# Side-chain swaps in a nanobody against a DUF2693 protein

The target was a DUF2693 domain-containing protein from Bacteroides uniformis.

Target sequence: MTIIEKNICITVSFVRKNGYSMSEALKCAWANLKLKAALKVKIVEFYFKKTDGTLRQAFGTLKENLIGEVKGTGRKPNDNLQVYWDTEKEEYRCFKKCNLIKIA

Starting nanobody, numbered sequentially rather than by an antibody scheme: QVQLVESGGGLVQAGGSLRLSCAASGFSEKNPSRYWYRQAPGKEREWVAAIRSKGDRTEYADSVKGRFTISRDNAKNTVYLQMNSLKPEDTAVYYCYVLRRREYWGQGTQVTVSA

Backbone model:
Amino acid sequence: MTIIEKNICITVSFVRKNGYSMSEALKCAWANLKLKAALKVKIVEFYFKKTDGTLRQAFGTLKENLIGEVKGTGRKPNDNLQVYWDTEKEEYRCFKKCNLIKIA
Amino acid sequence: QVQLVESGGGLVQAGGSLRLSCAASGFSEKNPSRYWYRQAPGKEREWVAAIRSKGDRTEYADSVKGRFTISRDNAKNTVYLQMNSLKPEDTAVYYCYVLRRREYWGQGTQVTVSA
């Protein structure tokens, strides 16, 4: 099983545990994979549901040379969270992968 | 209209100093974080320094630490790069850069350091 297949399976399981259908969980897992790949190379506009239920529009990146030198993320690895550098807030933020709504 | 305008480039002998300026206008946030990049002939563009919109936090590439100082004048929405102890390898076009919802680049200002 490839790393991509493993990551999809982990995310599907997480999204299913949060009350989504298999179809919804598959769509969400693939969207998260696409988001992570895009974050590594550019600024991405994306939308997720905040914990209070409201929609958050975010502009984020994980491209190393785009954000200058910020030592470490300060975050522990967590397969259920997507970490990003928020270019408007100018800090690392994260959201639950099950809450990803849309990639613009 | 968003604009980034660099100035202050020129020709200087090794060991000399130059001060670059980057004036920003048209951004919704006043005094956005500013980054300096440079590109030498035949090389990729590289990050040099940054000054954050929050506080006076500054960061420098290892190749320029101790020689370059970034600062800002909030009243003018302008960031400065003071370049001291210049070396021929500092020869490049220096670009001002802002990162918000998209990337914004200035047109660049040439710095040439002669031996």

All structures and binding changes here were predicted by computer, not measured at the bench.

## R52→Y/R100→E

The mutant R52→Y/R100→E ranked far lower than the starting design. In CDR3, R100 had formed a salt bridge with target E90 and hydrogen bonds to the backbone of target T87 and E88, while R52 in CDR2 had only grazed the target. No reliable complex emerged. Glutamate beside an acidic patch probably invited repulsion, although either swap could have contributed.

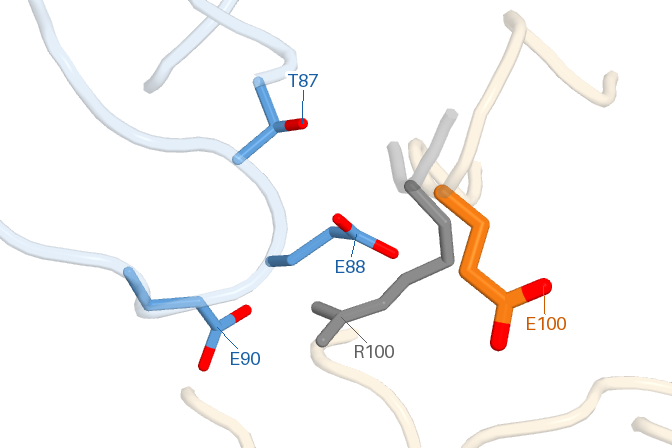
R100→E overlaid on the earlier pose by target T87, E88 and E90, with the old side chain gray, the new one orange and target residues blue. Here and below, any dashes link polar atoms that lie close in one sampled model; the discussion ignores those that don't recur across predictions.

## R100→S

R100→S was predicted to weaken binding. The nanobody docked differently, with serine against target Y92. Short and neutral, serine could not reproduce arginine's salt bridge to target E90, which suggested that the arginine helped fix the binding orientation.

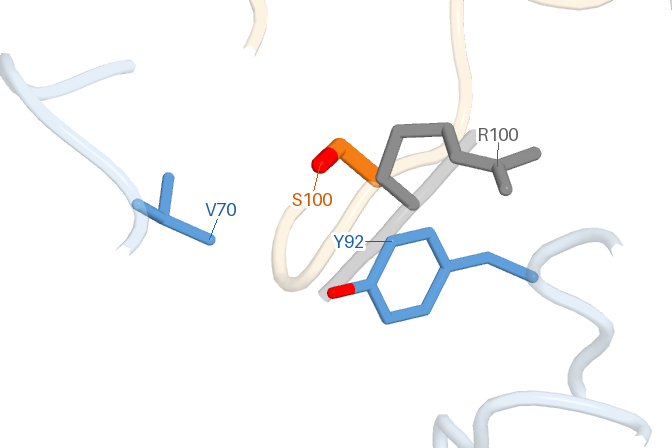
R100→S near target V70 and Y92, with the old binder overlaid on the new pose.

## S53→T/R101→Y

With S53→T/R101→Y, the nanobody was predicted to bind much worse. S53 in CDR2 had hydrogen-bonded to target E90, and R101 in CDR3 had rested on target F59 while pairing with the charge of target E88. The mutant could not be placed with confidence. Threonine kept a hydroxyl, so the lost charge seemed the likelier cause.

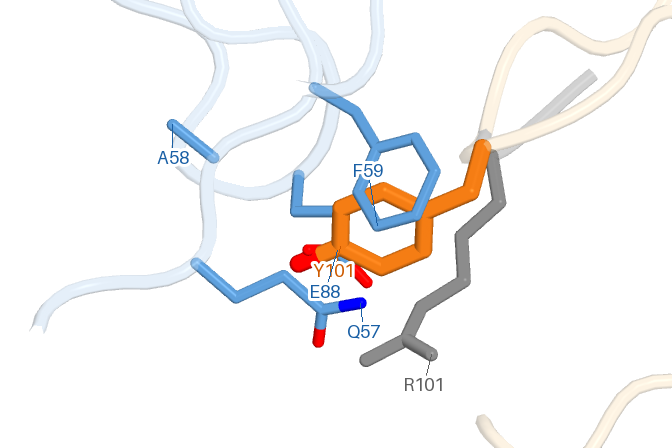
R101→Y overlaid on the earlier pose beside target Q57, A58, F59 and E88.

## R52→Y

On its own, R52→Y ranked lower. Arginine had only brushed target I67, V70 and W85, whereas tyrosine lay against target E91 in an altered pose. A rigid ring may have fitted this spot less easily than a flexible, charged chain.

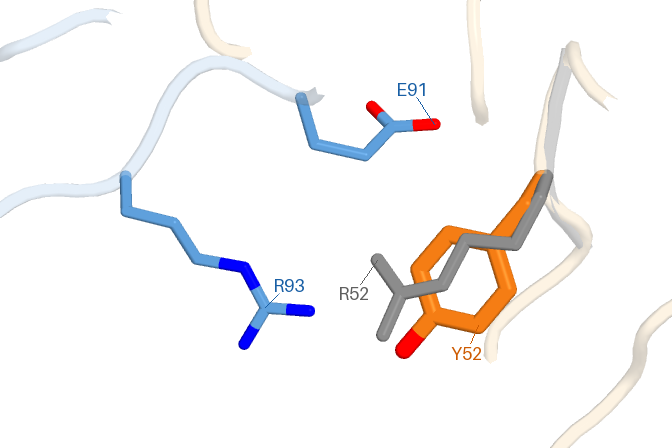
R52→Y near target E91 and R93, with the old binder overlaid on the new pose.

## R100→T

The R100→T mutant was predicted to bind more weakly. As with serine, the pose changed and the new residue met target Y92. Threonine's extra methyl group apparently did nothing to replace the reach and charge that arginine had offered target E90.

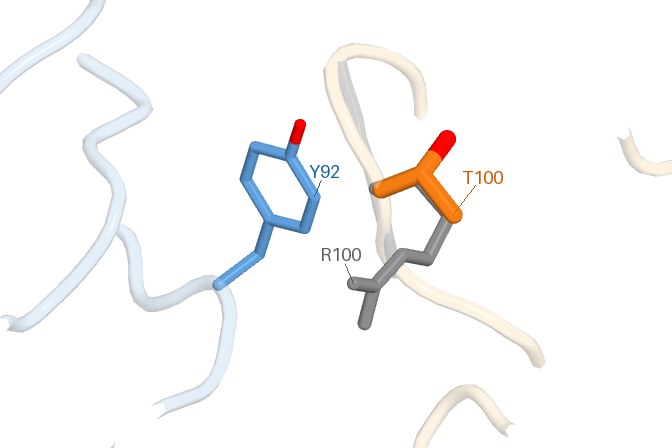
R100→T near target Y92, with the old binder overlaid on the new pose.

## S33→K

S33→K left predicted binding about the same. In CDR1, serine had hydrogen-bonded to target E90. Lysine lay against that residue, formed a backbone hydrogen bond with it and made a salt bridge to target E69; binder S53 also gained a backbone bond to target E90. The cost of ordering a long side chain may have offset these gains, and the swap was not kept.

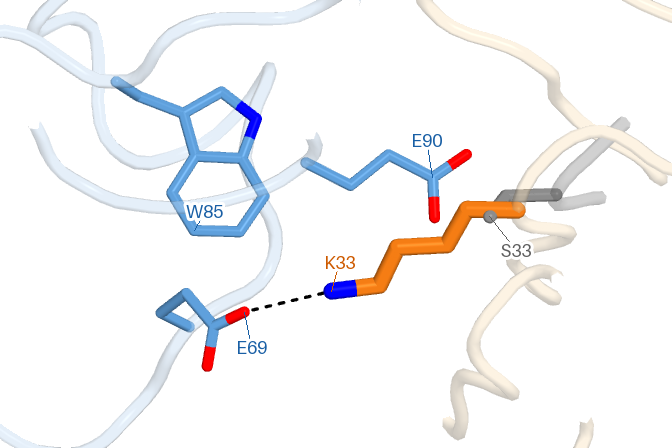
S33→K among target E69, W85 and E90.

## K54→R/R100→S

A large drop in rank followed K54→R/R100→S, and no trustworthy pose was found. K54 in CDR2 had made no consistent contact, while R100 had gripped target T87, E88 and E90. R100→S alone had done less harm, so K54→R seemed to add to the damage, for reasons the contacts did not reveal.

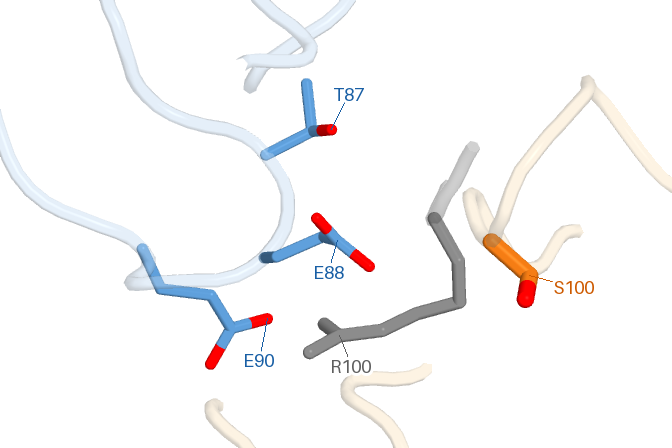
R100→S overlaid on the earlier pose beside target T87, E88 and E90.

## P32→I/R52→K

P32→I/R52→K was predicted to strengthen binding and became the working design. Isoleucine in CDR1 just reached target E90, where proline had had no lasting contact, and lysine only skimmed target I67. Binder S33 gained a backbone hydrogen bond to target E90. Removing proline may have let the loop settle closer, but neither swap was tested alone.

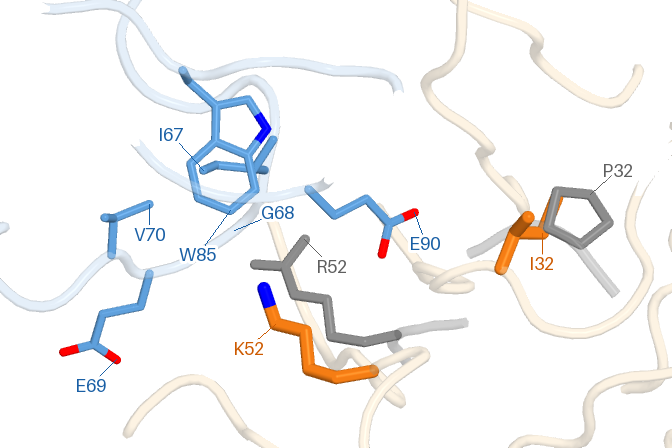
R52→K and P32→I with target I67, G68, E69, V70, W85 and E90.

## E103→Q

E103→Q ranked higher than the working design and was carried forward. This CDR3 position leaned on target L66 both before and after, and framework residue Y37 now also nestled against target N65. Glutamine kept glutamate's shape without its charge, which plausibly suited a hydrophobic neighbor on an otherwise acidic surface.

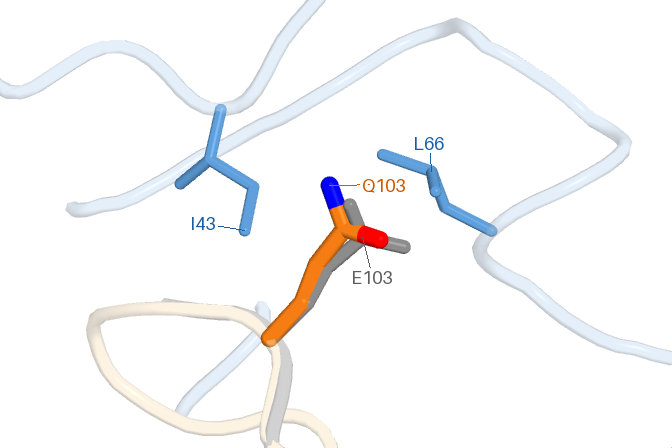
E103→Q beside target I43 and L66.

## S33→N/K52→R

The S33→N/K52→R mutant was predicted to bind more tightly and took over as the working design. Asparagine kept the backbone hydrogen bond to target E90 and traded serine's side-chain bond for close packing. Lysine had by then made only glancing contact with target W85, whereas the restored arginine hydrogen-bonded to the backbone of target I67. Either swap, or both, could have supplied the gain.

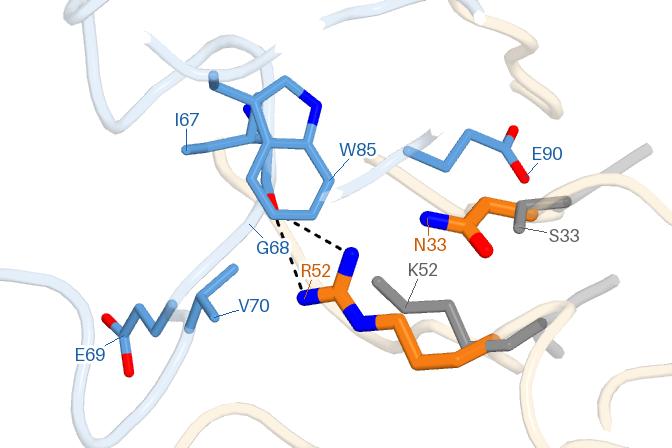
K52→R and S33→N with target I67, G68, E69, V70, W85 and E90.

## Y35→Q

Y35→Q was predicted to weaken binding sharply. The CDR1 tyrosine had rested on target I67. Glutamine hydrogen-bonded to the backbone of target I67 and E69 and touched target V70, but binder Y37 lost contacts with target N65 and G68, and framework W47 lost its packing on target G68. The ring probably seated this whole face in a way that new hydrogen bonds could not.

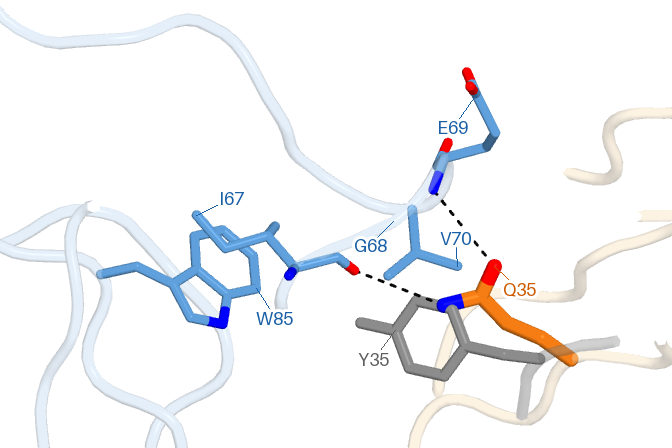
Y35→Q among target I67, G68, E69, V70 and W85.

## N33→M/S53→I

N33→M/S53→I ranked lower than the working design. Methionine preserved asparagine's contacts with target E90 and added packing on target W85, while binder E59 came to lie against target V70. Isoleucine, however, lost serine's hydrogen bond to target E90 and found no stable replacement. Taking polar partners away from a carboxylate may have outweighed the extra packing.

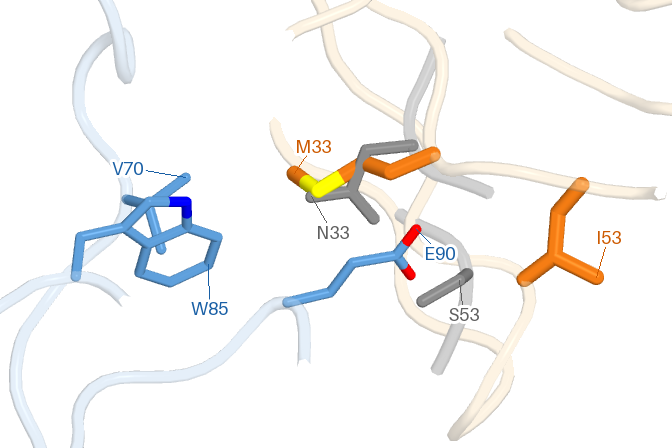
N33→M and S53→I near target V70, W85 and E90.

## N31→K

With N31→K, the rank hardly moved, and the working design stayed as it was. The CDR1 asparagine had been at the fringe of target E90, and lysine made no regular contact. Positive charge seemed to offer little without a partner in reach.

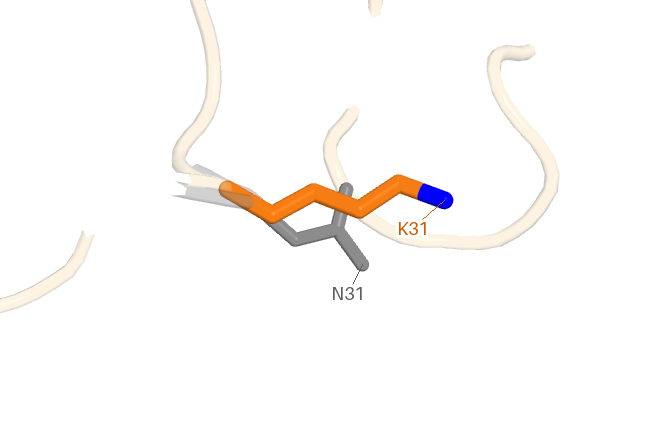
N31→K, with no target residue close enough to be drawn.

## R52→Y/R102→G

The pair R52→Y/R102→G was predicted to bind worse. The hydrogen bond from position 52 moved from the backbone of target I67 to that of target E69, and binder Y35 gained packing on target G68. CDR3 position 102 only grazed target I43 in either form. The result echoed R52→Y alone, though glycine might also have loosened the loop.

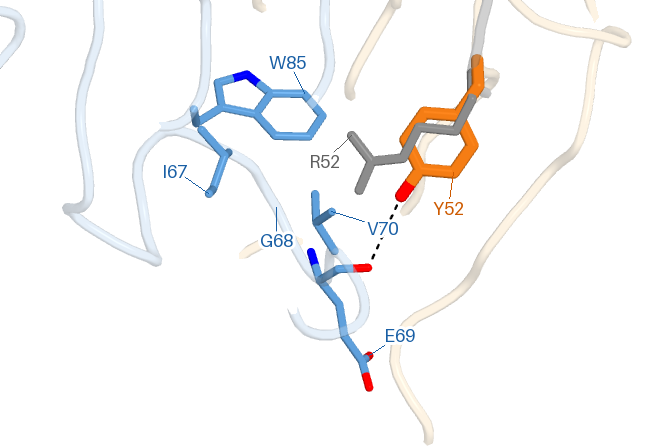
R52→Y beside target I67, G68, E69, V70 and W85.

## E59→Y/R101→Y

E59→Y/R101→Y ranked much lower. In CDR2, binder E59 had scarcely met target E69, and its replacement lay against target K71. In the working design, R101 had hydrogen-bonded to target Q57, packed on target F59 and formed a salt bridge with target E88. Tyrosine kept only the contact with target F59, suggesting that packing alone was not enough there.

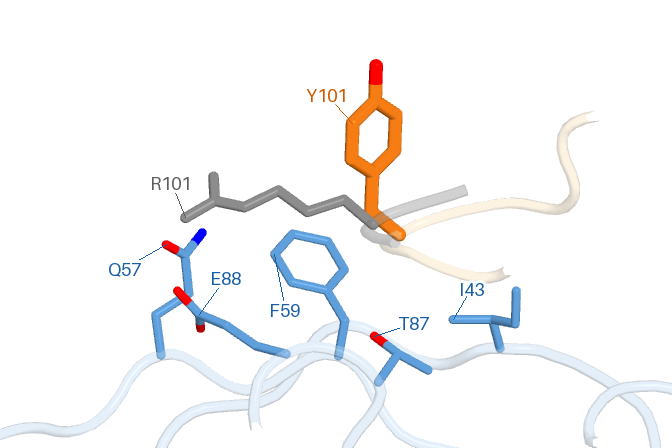
R101→Y among target I43, Q57, F59, T87 and E88.

## R100→Q/R101→Y

Predicted binding was far weaker with R100→Q/R101→Y. Glutamine hydrogen-bonded to target E90 but lost arginine's hold on target T87 and E88. Tyrosine packed on target F59 and E88 and hydrogen-bonded to target T87 and E88, and binder Y35 gained contact with target G68. Both CDR3 salt bridges were gone, however, and neutral hydrogen bonds appeared to be poor substitutes.

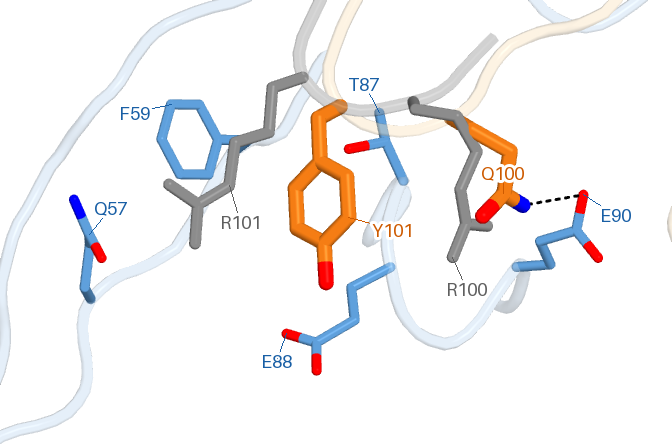
R101→Y and R100→Q with target Q57, F59, T87, E88 and E90.

## I32→L/R101→I

The I32→L/R101→I mutant was predicted to bind far more weakly. Leucine packed on target E90, which isoleucine had only skimmed. At 101, isoleucine kept contact with target F59 and made backbone hydrogen bonds with target T87, but lost target Q57 and E88. Neighboring R100 also lost its salt bridge to target E90 and its bond to the backbone of target T87, so the arginines may have supported each other.

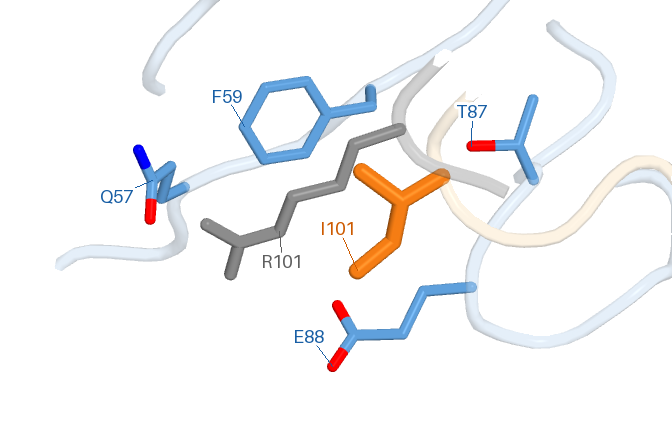
R101→I beside target Q57, F59, T87 and E88.

## The final design

The best design carried P32→I/S33→N/E103→Q, with position 52 back at arginine. It ranked far higher than the start, and its interface was modelled with confidence.

Final nanobody: QVQLVESGGGLVQAGGSLRLSCAASGFSEKNINRYWYRQAPGKEREWVAAIRSKGDRTEYADSVKGRFTISRDNAKNTVYLQMNSLKPEDTAVYYCYVLRRRQYWGQGTQVTVSA

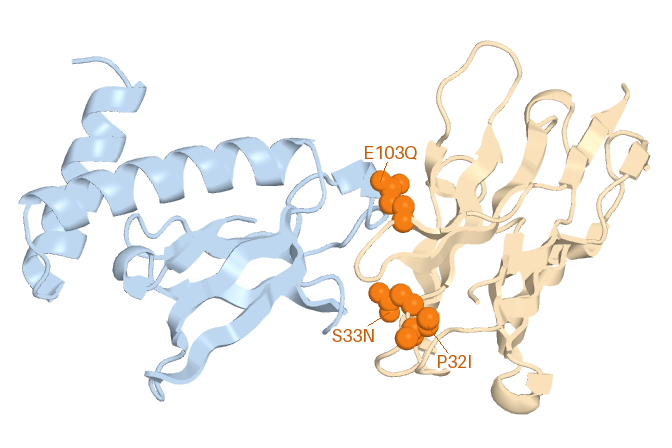
The whole final complex, with the target pale blue, the binder pale orange and side chains that differ from the start as orange spheres.

## What the predictions favored

Above all, the predictions favored arginines at binder positions 100 and 101, facing target E90 and E88. Every mutant lacking either ranked lower, although 101 was never changed alone. Binder N33 and the hydroxyl of S53 also engaged target E90, and binder K54 paired with target E91. Extra lysines at 31 or 33 brought no clear benefit.

Along target N65 to E69, the favored partners were largely aromatic or hydrophobic. Binder Y35 needed its ring against target I67, flanked by Y37, W47, Y97 and L99, which were never varied. Neutral glutamine was preferred to glutamate at binder position 103, beside target L66. The best design also had isoleucine at 32 and a flexible arginine at 52 reaching the target backbone.

The swaps to avoid were those that removed either arginine at 100 or 101, put tyrosine at 52, or exchanged the ring at 35 for a polar amide, even when they created new contacts.